Researcher: The target is ferrous iron transport protein A from Bacillota: MHHADTVTPENCHTHSAGGPRVPLSFVRAGKEATVQSVSGKDETKRFLGSLGLVEGAHVCVISEMNGDVIVKVKGTRVAISKSMARRVMTV

The starting design is a 94-residue minibinder: DPILDKIYAKILKALLSLIKQGKIKNGDEFIFVFEISKEYLKKNKINKKFLKRLAKRWQKKINKEIRKFGFTAKVKAELEEKFLAIILRFSLAQ

Folding the sequences together gives this model.
């Protein structure tokens, strides 16, 4: 049995429930966040959903690069521009 | 193109940083998404042929930089027409 809340070498910490709602672009490296909503046009939401960025999904921010983020979602590492990351609201 | 050059520089910096930190393993895939306007797409004639050439060029350039760390990359570039974005998939191997 492994403990899902254990910090990995990628330094992701479980985000406490009930914290402030922030865009994914504001989540610091080393933090896990839960997707609350995805804003934008239907096609943008569908694309982000195809990457696993849907309501209730757990996202671990691995790195931040000049406003862009590299996240781990469903075991896949995805680099998302700041403009796209801002459309993903997290808690 | 200065916008595309900046995207390439960001991607290379990100990959080199993760490689140097030991955070990349064989088989890792990175998906970079870059929104573009319809005007930019038309003005710069961005289509499937353009993206295939871009992917080949970027694959060559990025492998020149990462091979010394024991990695190679395969690069695929696609246009997502429904929301006008360039999708870049980097598949890394040791």
């Amino acid at each position: 049995m492994h403990h899902a809340d254990t910090v990995t070498p990628e330094n992701c910490h479980t985000h406490s429930a009930g914290g402030p709602r922030v865009p994914l672009s504001f989540v610091r490296a080393g933090k896990e966040a839960t997707v609350q909503s995805v804003s934008g046009k239907d096609e943008t939401k569908r694309f982000l959903g195809s990457l696993g960025l849907v309501e209730g999904a757990h996202v671990c921010v691995i790195s931040e690069m000049n406003g862009d983020v590299i996240v781990k979602v469903k075991g896949t590492r995805v680099a998302i521009s700041k403009s796209m990351a801002r459309r993903v609201m997290t808690v | 193109d200065p916008i595309l050059d900046k995207i390439y520089a960001k991607i290379l910096k990100a990959l080199l940083s993760l490689i140097k930190q030991g955070k990349i393993k064989n088989g890792d895939e990175f998906i970079f998404v870059f929104e573009i306007s319809k005007e930019y797409l038309k003005k710069n004639k961005i289509n499937k042929k353009f993206l295939k050439r871009l992917a080949k060029r970027w694959q060559k350039k990025i492998n020149k930089e990462i091979r010394k760390f024991g990695f190679t990359a395969k690069v695929k570039a696609e246009l997502e027409e429904k929301f006008l974005a360039i999708i870049l998939r980097f598949s890394l191997a040791q």

How does it sit on the target?

Modeller: It has no reliable placement, so its contacts are unknown. All structures and binding outcomes here are computed, and none has been checked by experiment.

Researcher: What does Ile3Val do, in the binder's first helix?

Modeller: It is predicted to be tolerated, with the placement still unresolved. The starting design remains the current lead.

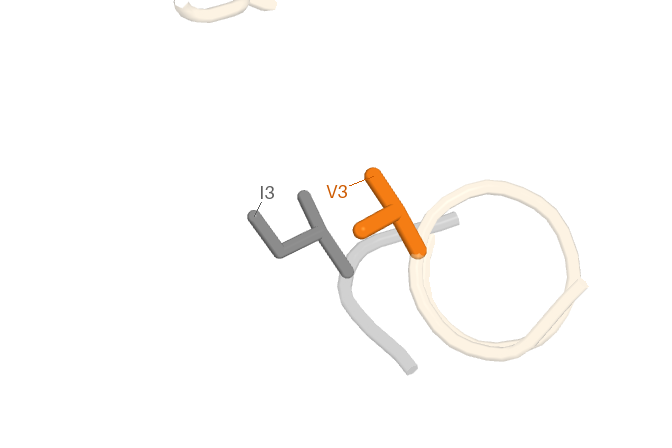
Ile3Val, with the old side chain gray and the new orange; target residues, when near enough to appear, are blue. In every panel, a dashed line is a polar contact in that particular model; the text goes by what most predictions agree on, which may be fewer bonds.

Researcher: And its neighbour, Pro2Lys?

Modeller: Computed binding hardly moves and no clear pose emerges, so the edit is left out.

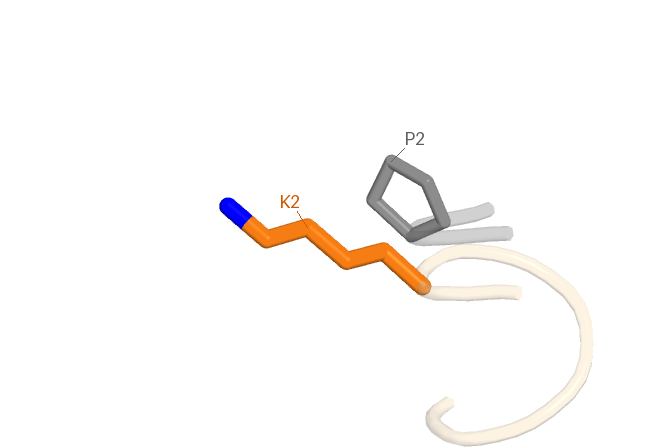
The binder's Pro2Lys edit.

Researcher: What about Glu29Asn/Ile31Leu/Phe32Val, in the first strand?

Modeller: Predicted binding is about the same, and the current lead stays. There is still no dependable interface to interpret.

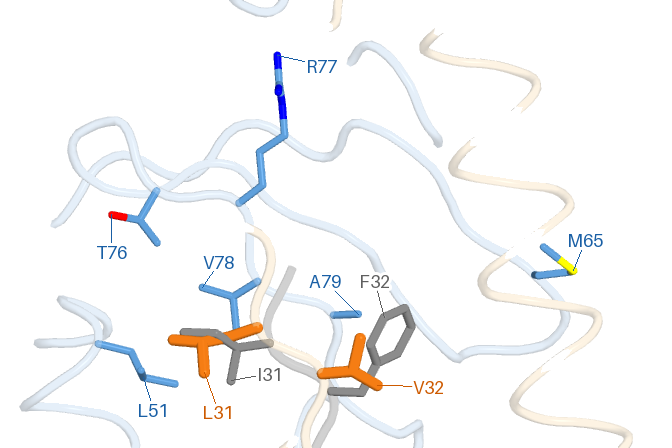
Ile31Leu/Phe32Val near target Leu51, Met65 and Thr76 to Ala79.

Researcher: Lys10Glu/Glu29Asp/Val33Ala reverses a charge in the first helix and shortens two side chains in the first strand. How does it fare?

Modeller: It is predicted to weaken binding and is dropped. Without a settled pose, contacts cannot say why.

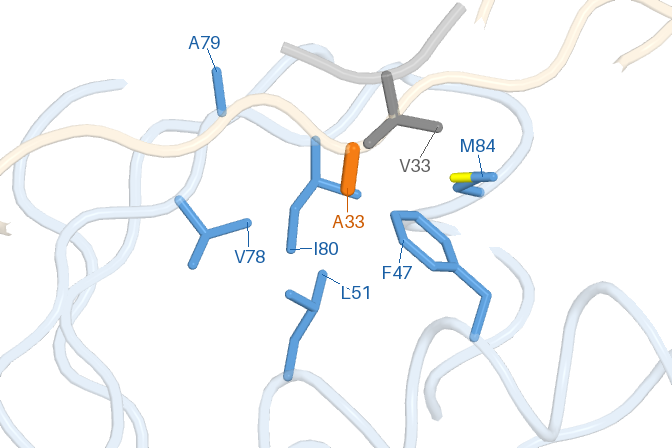
Val33Ala near target Phe47, Leu51, Ile80 and Met84.

Researcher: And Lys10Phe/Glu35Arg/Lys82Met, spanning that helix, that strand and a loop?

Modeller: Computed binding goes down, so this candidate is discarded. Its placement is uncertain, and no single edit can be blamed.

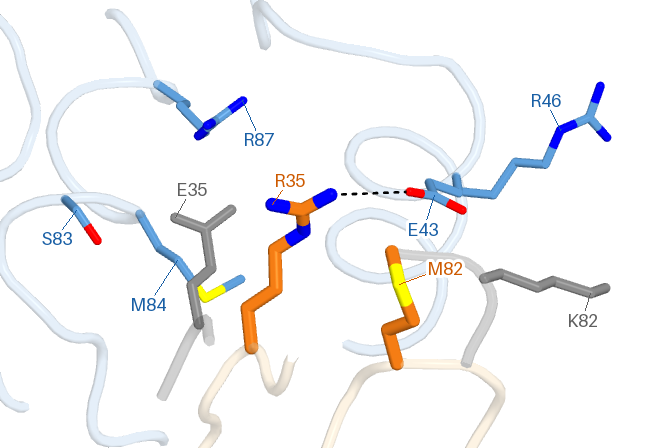
Glu35Arg/Lys82Met near target Glu43, Arg46, Met84 and Arg87.

Researcher: What does removing a loop charge with Lys23Gln do?

Modeller: It is predicted to be neutral and is not kept. A pose does emerge, with Gln23 against target Thr6 and a backbone hydrogen bond to target Arg77.

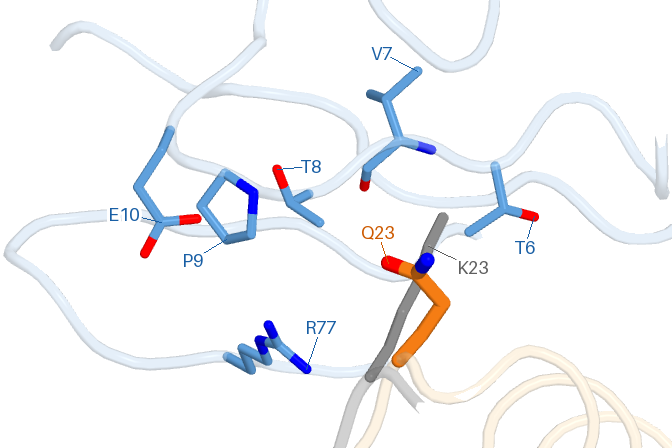
Lys23Gln near target Thr6 to Glu10 and Arg77.

Researcher: How about Glu29Lys/Glu80Pro/Ala85Ser, in the first strand, a loop and the third strand?

Modeller: This is a predicted gain and becomes the current lead. Lys29 grazes target Arg77, Ser85 grazes target Met84, and Pro80 has no lasting contact. Removing a pair of acidic side chains or stiffening the loop might help, but such light contacts explain little.

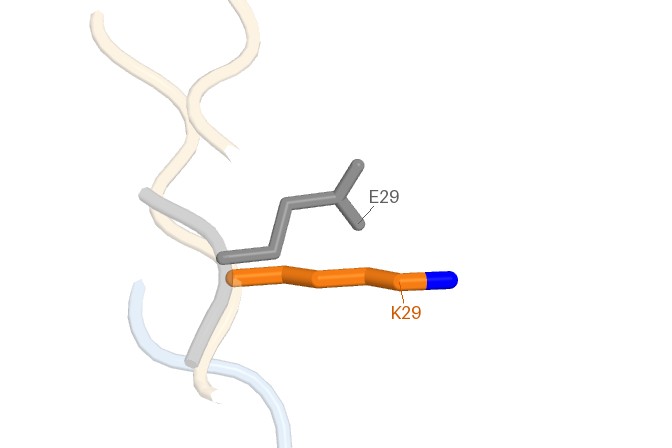
The binder's Glu29Lys edit.

Researcher: What does Lys10Glu/Lys23Val/Phe32Met replace, and with what result?

Modeller: In the current lead, Lys10 forms a salt bridge with target Asp68, Lys23 has a backbone hydrogen bond to target Arg77, and Phe32 rests on target Ala79. The candidate is predicted to be damaging and is set aside. Its pose becomes uncertain, perhaps partly because Glu10 would repel that aspartate.

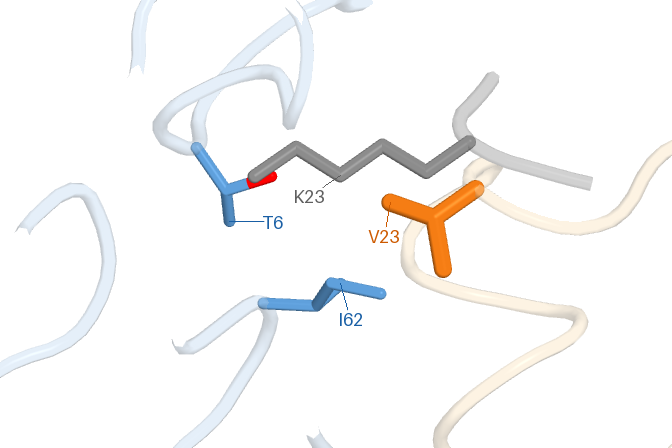
Lys23Val near target Thr6 and Ile62.

Researcher: And Lys25Leu/Ile31Val/Glu35Tyr?

Modeller: Loop residue Lys25 lies near the similarly charged target Arg77. Ile31 touches target Leu51 and pairs its backbone with target Arg77 and Ala79. Glu35 meets target Ser83, Met84 and Arg87, the last through a salt bridge. Computed binding holds level, so the current lead stays.

Leu25 only brushes target Arg77, Val31 loses its bond to that residue, and Tyr35 has no steady partner. Binder Val33 and Phe34 now reach target Ser81, and Pro80 replaces binder Ile87 against target Phe47. The gains and losses may cancel.

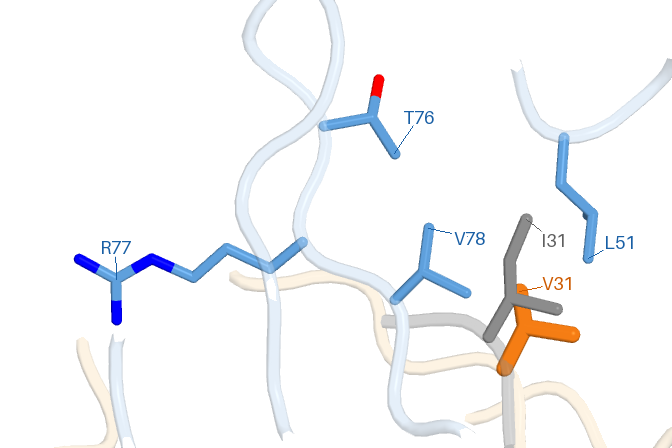
Ile31Val near target Leu51 and Thr76 to Val78.

Researcher: What happens with Lys10Ala alone, replacing the lysine paired with target Asp68?

Modeller: Predicted binding falls and the pose is no longer reliable, so Lys10 stays. Alanine brings no repulsion, which suggests that the lysine itself contributes, probably through its salt bridge. The earlier predicted losses with glutamate or phenylalanine here fit that reading.

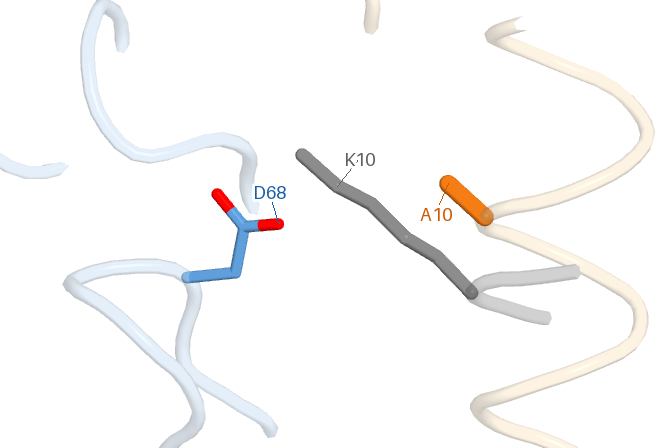
Lys10Ala beside target Asp68.

Researcher: What about Trp58Tyr/Phe83Ala?

Modeller: Trp58, in the third helix, has no regular target contact, while Phe83, in the third strand, nestles against target Thr44, Phe47 and Met84. The pair is predicted to strengthen binding and gives the new current lead. Tyr58 also lacks a steady contact, and Ala83 touches only target Glu43, so the contacts do not explain the gain.

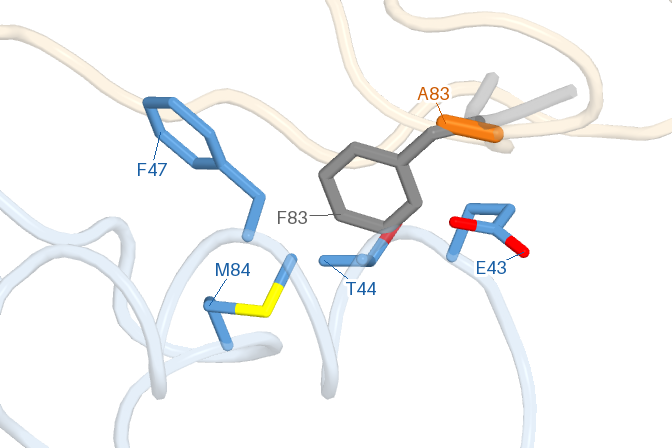
Phe83Ala near target Glu43, Thr44, Phe47 and Met84.

Researcher: And Lys10Gln/Lys13Glu/Ser85Lys?

Modeller: Lys10 pairs with target Asp68, Lys13 on the same helix leans on target Met65, and Ser85 hydrogen-bonds to target Thr44. The result is a predicted loss, and the edits are dropped. No clear pose remains. Losing the salt bridge could be enough, though a long lysine at position 85 might also crowd the interface.

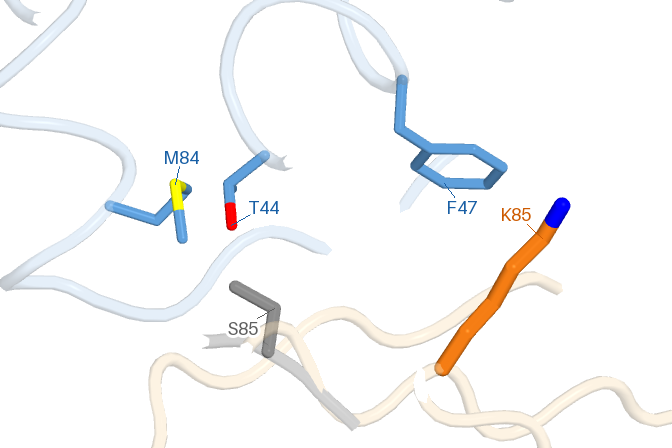
Ser85Lys laid onto the earlier design's pose, near target Thr44, Phe47 and Met84.

Researcher: Ala83Phe restores the ring where alanine touches target Glu43. What follows?

Modeller: Computed binding goes up, making this the current lead. Phe83 contacts target Glu43, Thr44 and Phe47, probably burying more surface than alanine can. Binder Ile31, Val33 and Glu35 gain contacts with target Val78, Ile80 and Ser81, respectively.

Only Trp58Tyr separates this design from the Glu29Lys/Glu80Pro/Ala85Ser candidate. The tyrosine therefore appears to have helped indirectly, masking the cost of removing the ring.

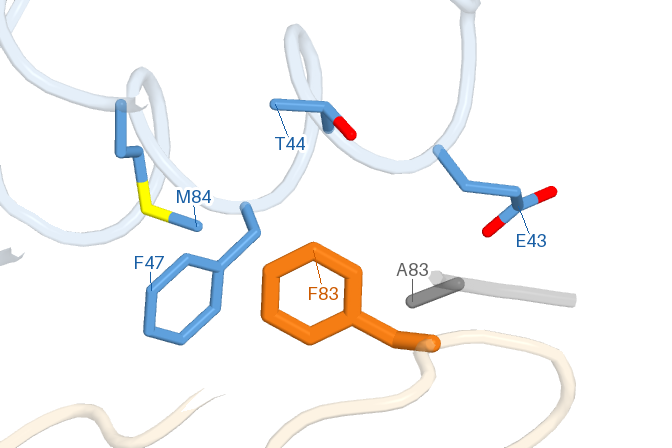
Ala83Phe near target Glu43, Thr44, Phe47 and Met84.

Researcher: What about Asp28Gln, in the first strand?

Modeller: Asp28 forms a salt bridge with target Arg77. Replacing it is predicted to be advantageous, and the edit is carried forward. Gln28 lies against that arginine, while binder Lys25 loses a salt bridge to target Glu10 and Ile31 leaves target Val78. A longer, neutral side chain may fit along the arginine well enough to outweigh the lost charge pairs.

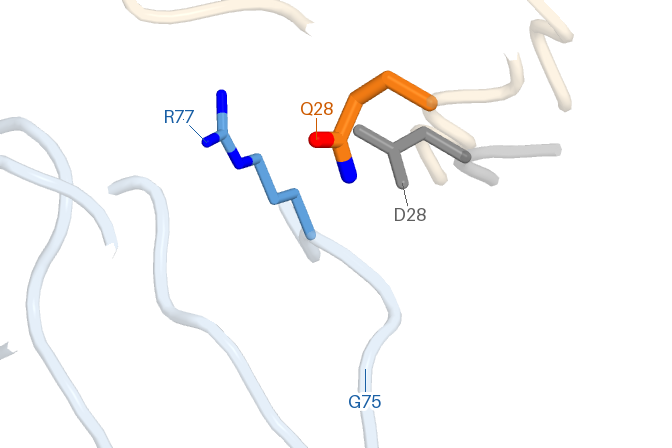
Asp28Gln near target Gly75 and Arg77.

Researcher: And Ile7Asn/Lys23Leu/Arg89Asp?

Modeller: Ile7 in the first helix and Arg89 in the third strand have no stable target partners. Lys23 touches target Pro9 and has its backbone bond to target Arg77. A predicted gain makes this candidate the current lead.

Leu23 keeps the backbone bond, and Asn7 and Asp89 make no steady contact. Binder Lys82 gains a salt bridge to target Glu43, although binder Glu81 also approaches that acid. Pro80 takes over from binder Ile87 on target Phe47, and Glu35 loses hydrogen bonds to target Ser81 and Ser83. The loop may be seated better, but no individual edit can take the credit.

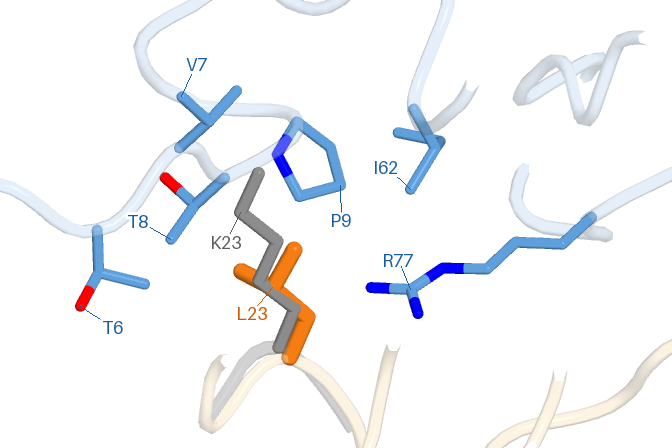
Lys23Leu near target Thr6 to Pro9, Ile62 and Arg77.

Researcher: How does Ala9Arg/Glu35Val/Lys76Glu compare?

Modeller: Glu35 now only skims target Thr44 and Met84, while Ala9 in the first helix and Lys76 in the second strand have no persistent contacts. The edits are predicted to be tolerated but are not adopted. Val35 brushes target Met84, and Arg9 and Glu76 remain unengaged. Binder Ala14 replaces Lys13 against target Met65, and Leu23 and Gln28 lose hydrogen bonds to target Arg77. The edited side chains probably contribute little in this pose.

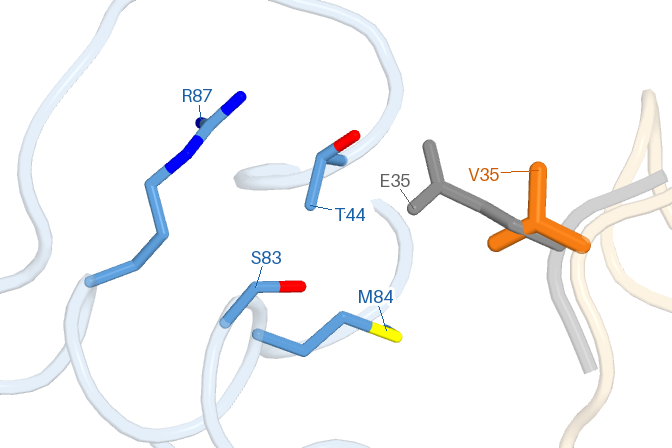
Glu35Val near target Thr44, Ser83, Met84 and Arg87.

Researcher: And Pro2Lys/Phe90Ile/Ser91Gly?

Modeller: These sit in the first helix and third strand, none in steady contact with the target. Together they are predicted to strengthen binding and are kept. The new residues also lack lasting contacts, and Leu23 and Gln28 lose hydrogen bonds to target Arg77, so the interface offers no explanation. Pro2Lys alone was neutral, but in a different background.

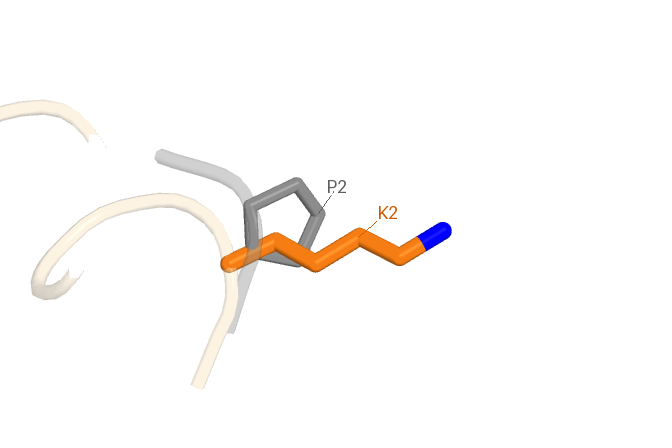
The binder's Pro2Lys edit.

Researcher: Which design is best overall?

Modeller: That last candidate, with a confidently modelled interface and a large predicted gain over the start: DKILDKNYAKILKALLSLIKQGLIKNGQKFIFVFEISKEYLKKNKINKKFLKRLAKRYQKKINKEIRKFGFTAKVKAELPEKFLSIILDIGLAQ

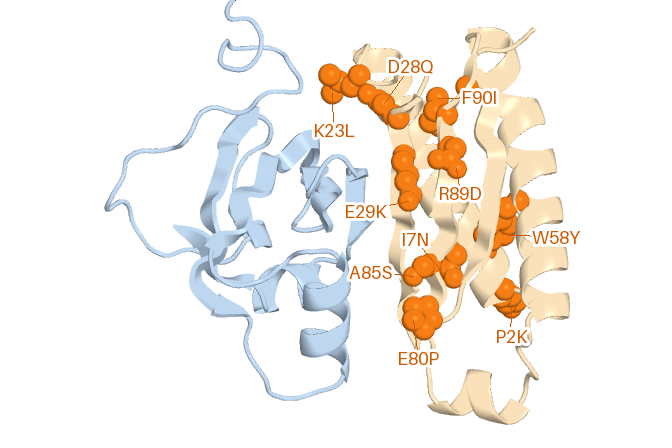
The final complex, with the target pale blue, the binder pale orange and side chains that differ from the start as orange spheres.

Researcher: What does this target want from a binder?

Modeller: The predictions favor a strand that pairs backbone to backbone with target Arg77 and Ala79, here through binder Lys29, Ile31 and Val33. Hydrophobic side chains accompany it: Phe30 on target Arg77, Ile31 on target Thr76, Phe32 on target Ala79, and Val33 against target Phe47, Ile80 and Met84. At binder position 28 they prefer glutamine to aspartate; it lies along target Arg77 and hydrogen-bonds to target Glu10.

They also favor an aromatic ring at binder position 83, covering target Glu43, Thr44, Phe47 and Met84. In the preceding loop, Pro80 touches target Phe47, while Glu81 and Lys82 form salt bridges with target Arg46 and Glu43, respectively. Away from the interface, binder Tyr58 is preferred to tryptophan.

The predictions argue against trimming Phe83 to alanine or replacing Lys10. Every candidate lacking that lysine has weaker computed binding, although its bridge to target Asp68 is not among the final contacts.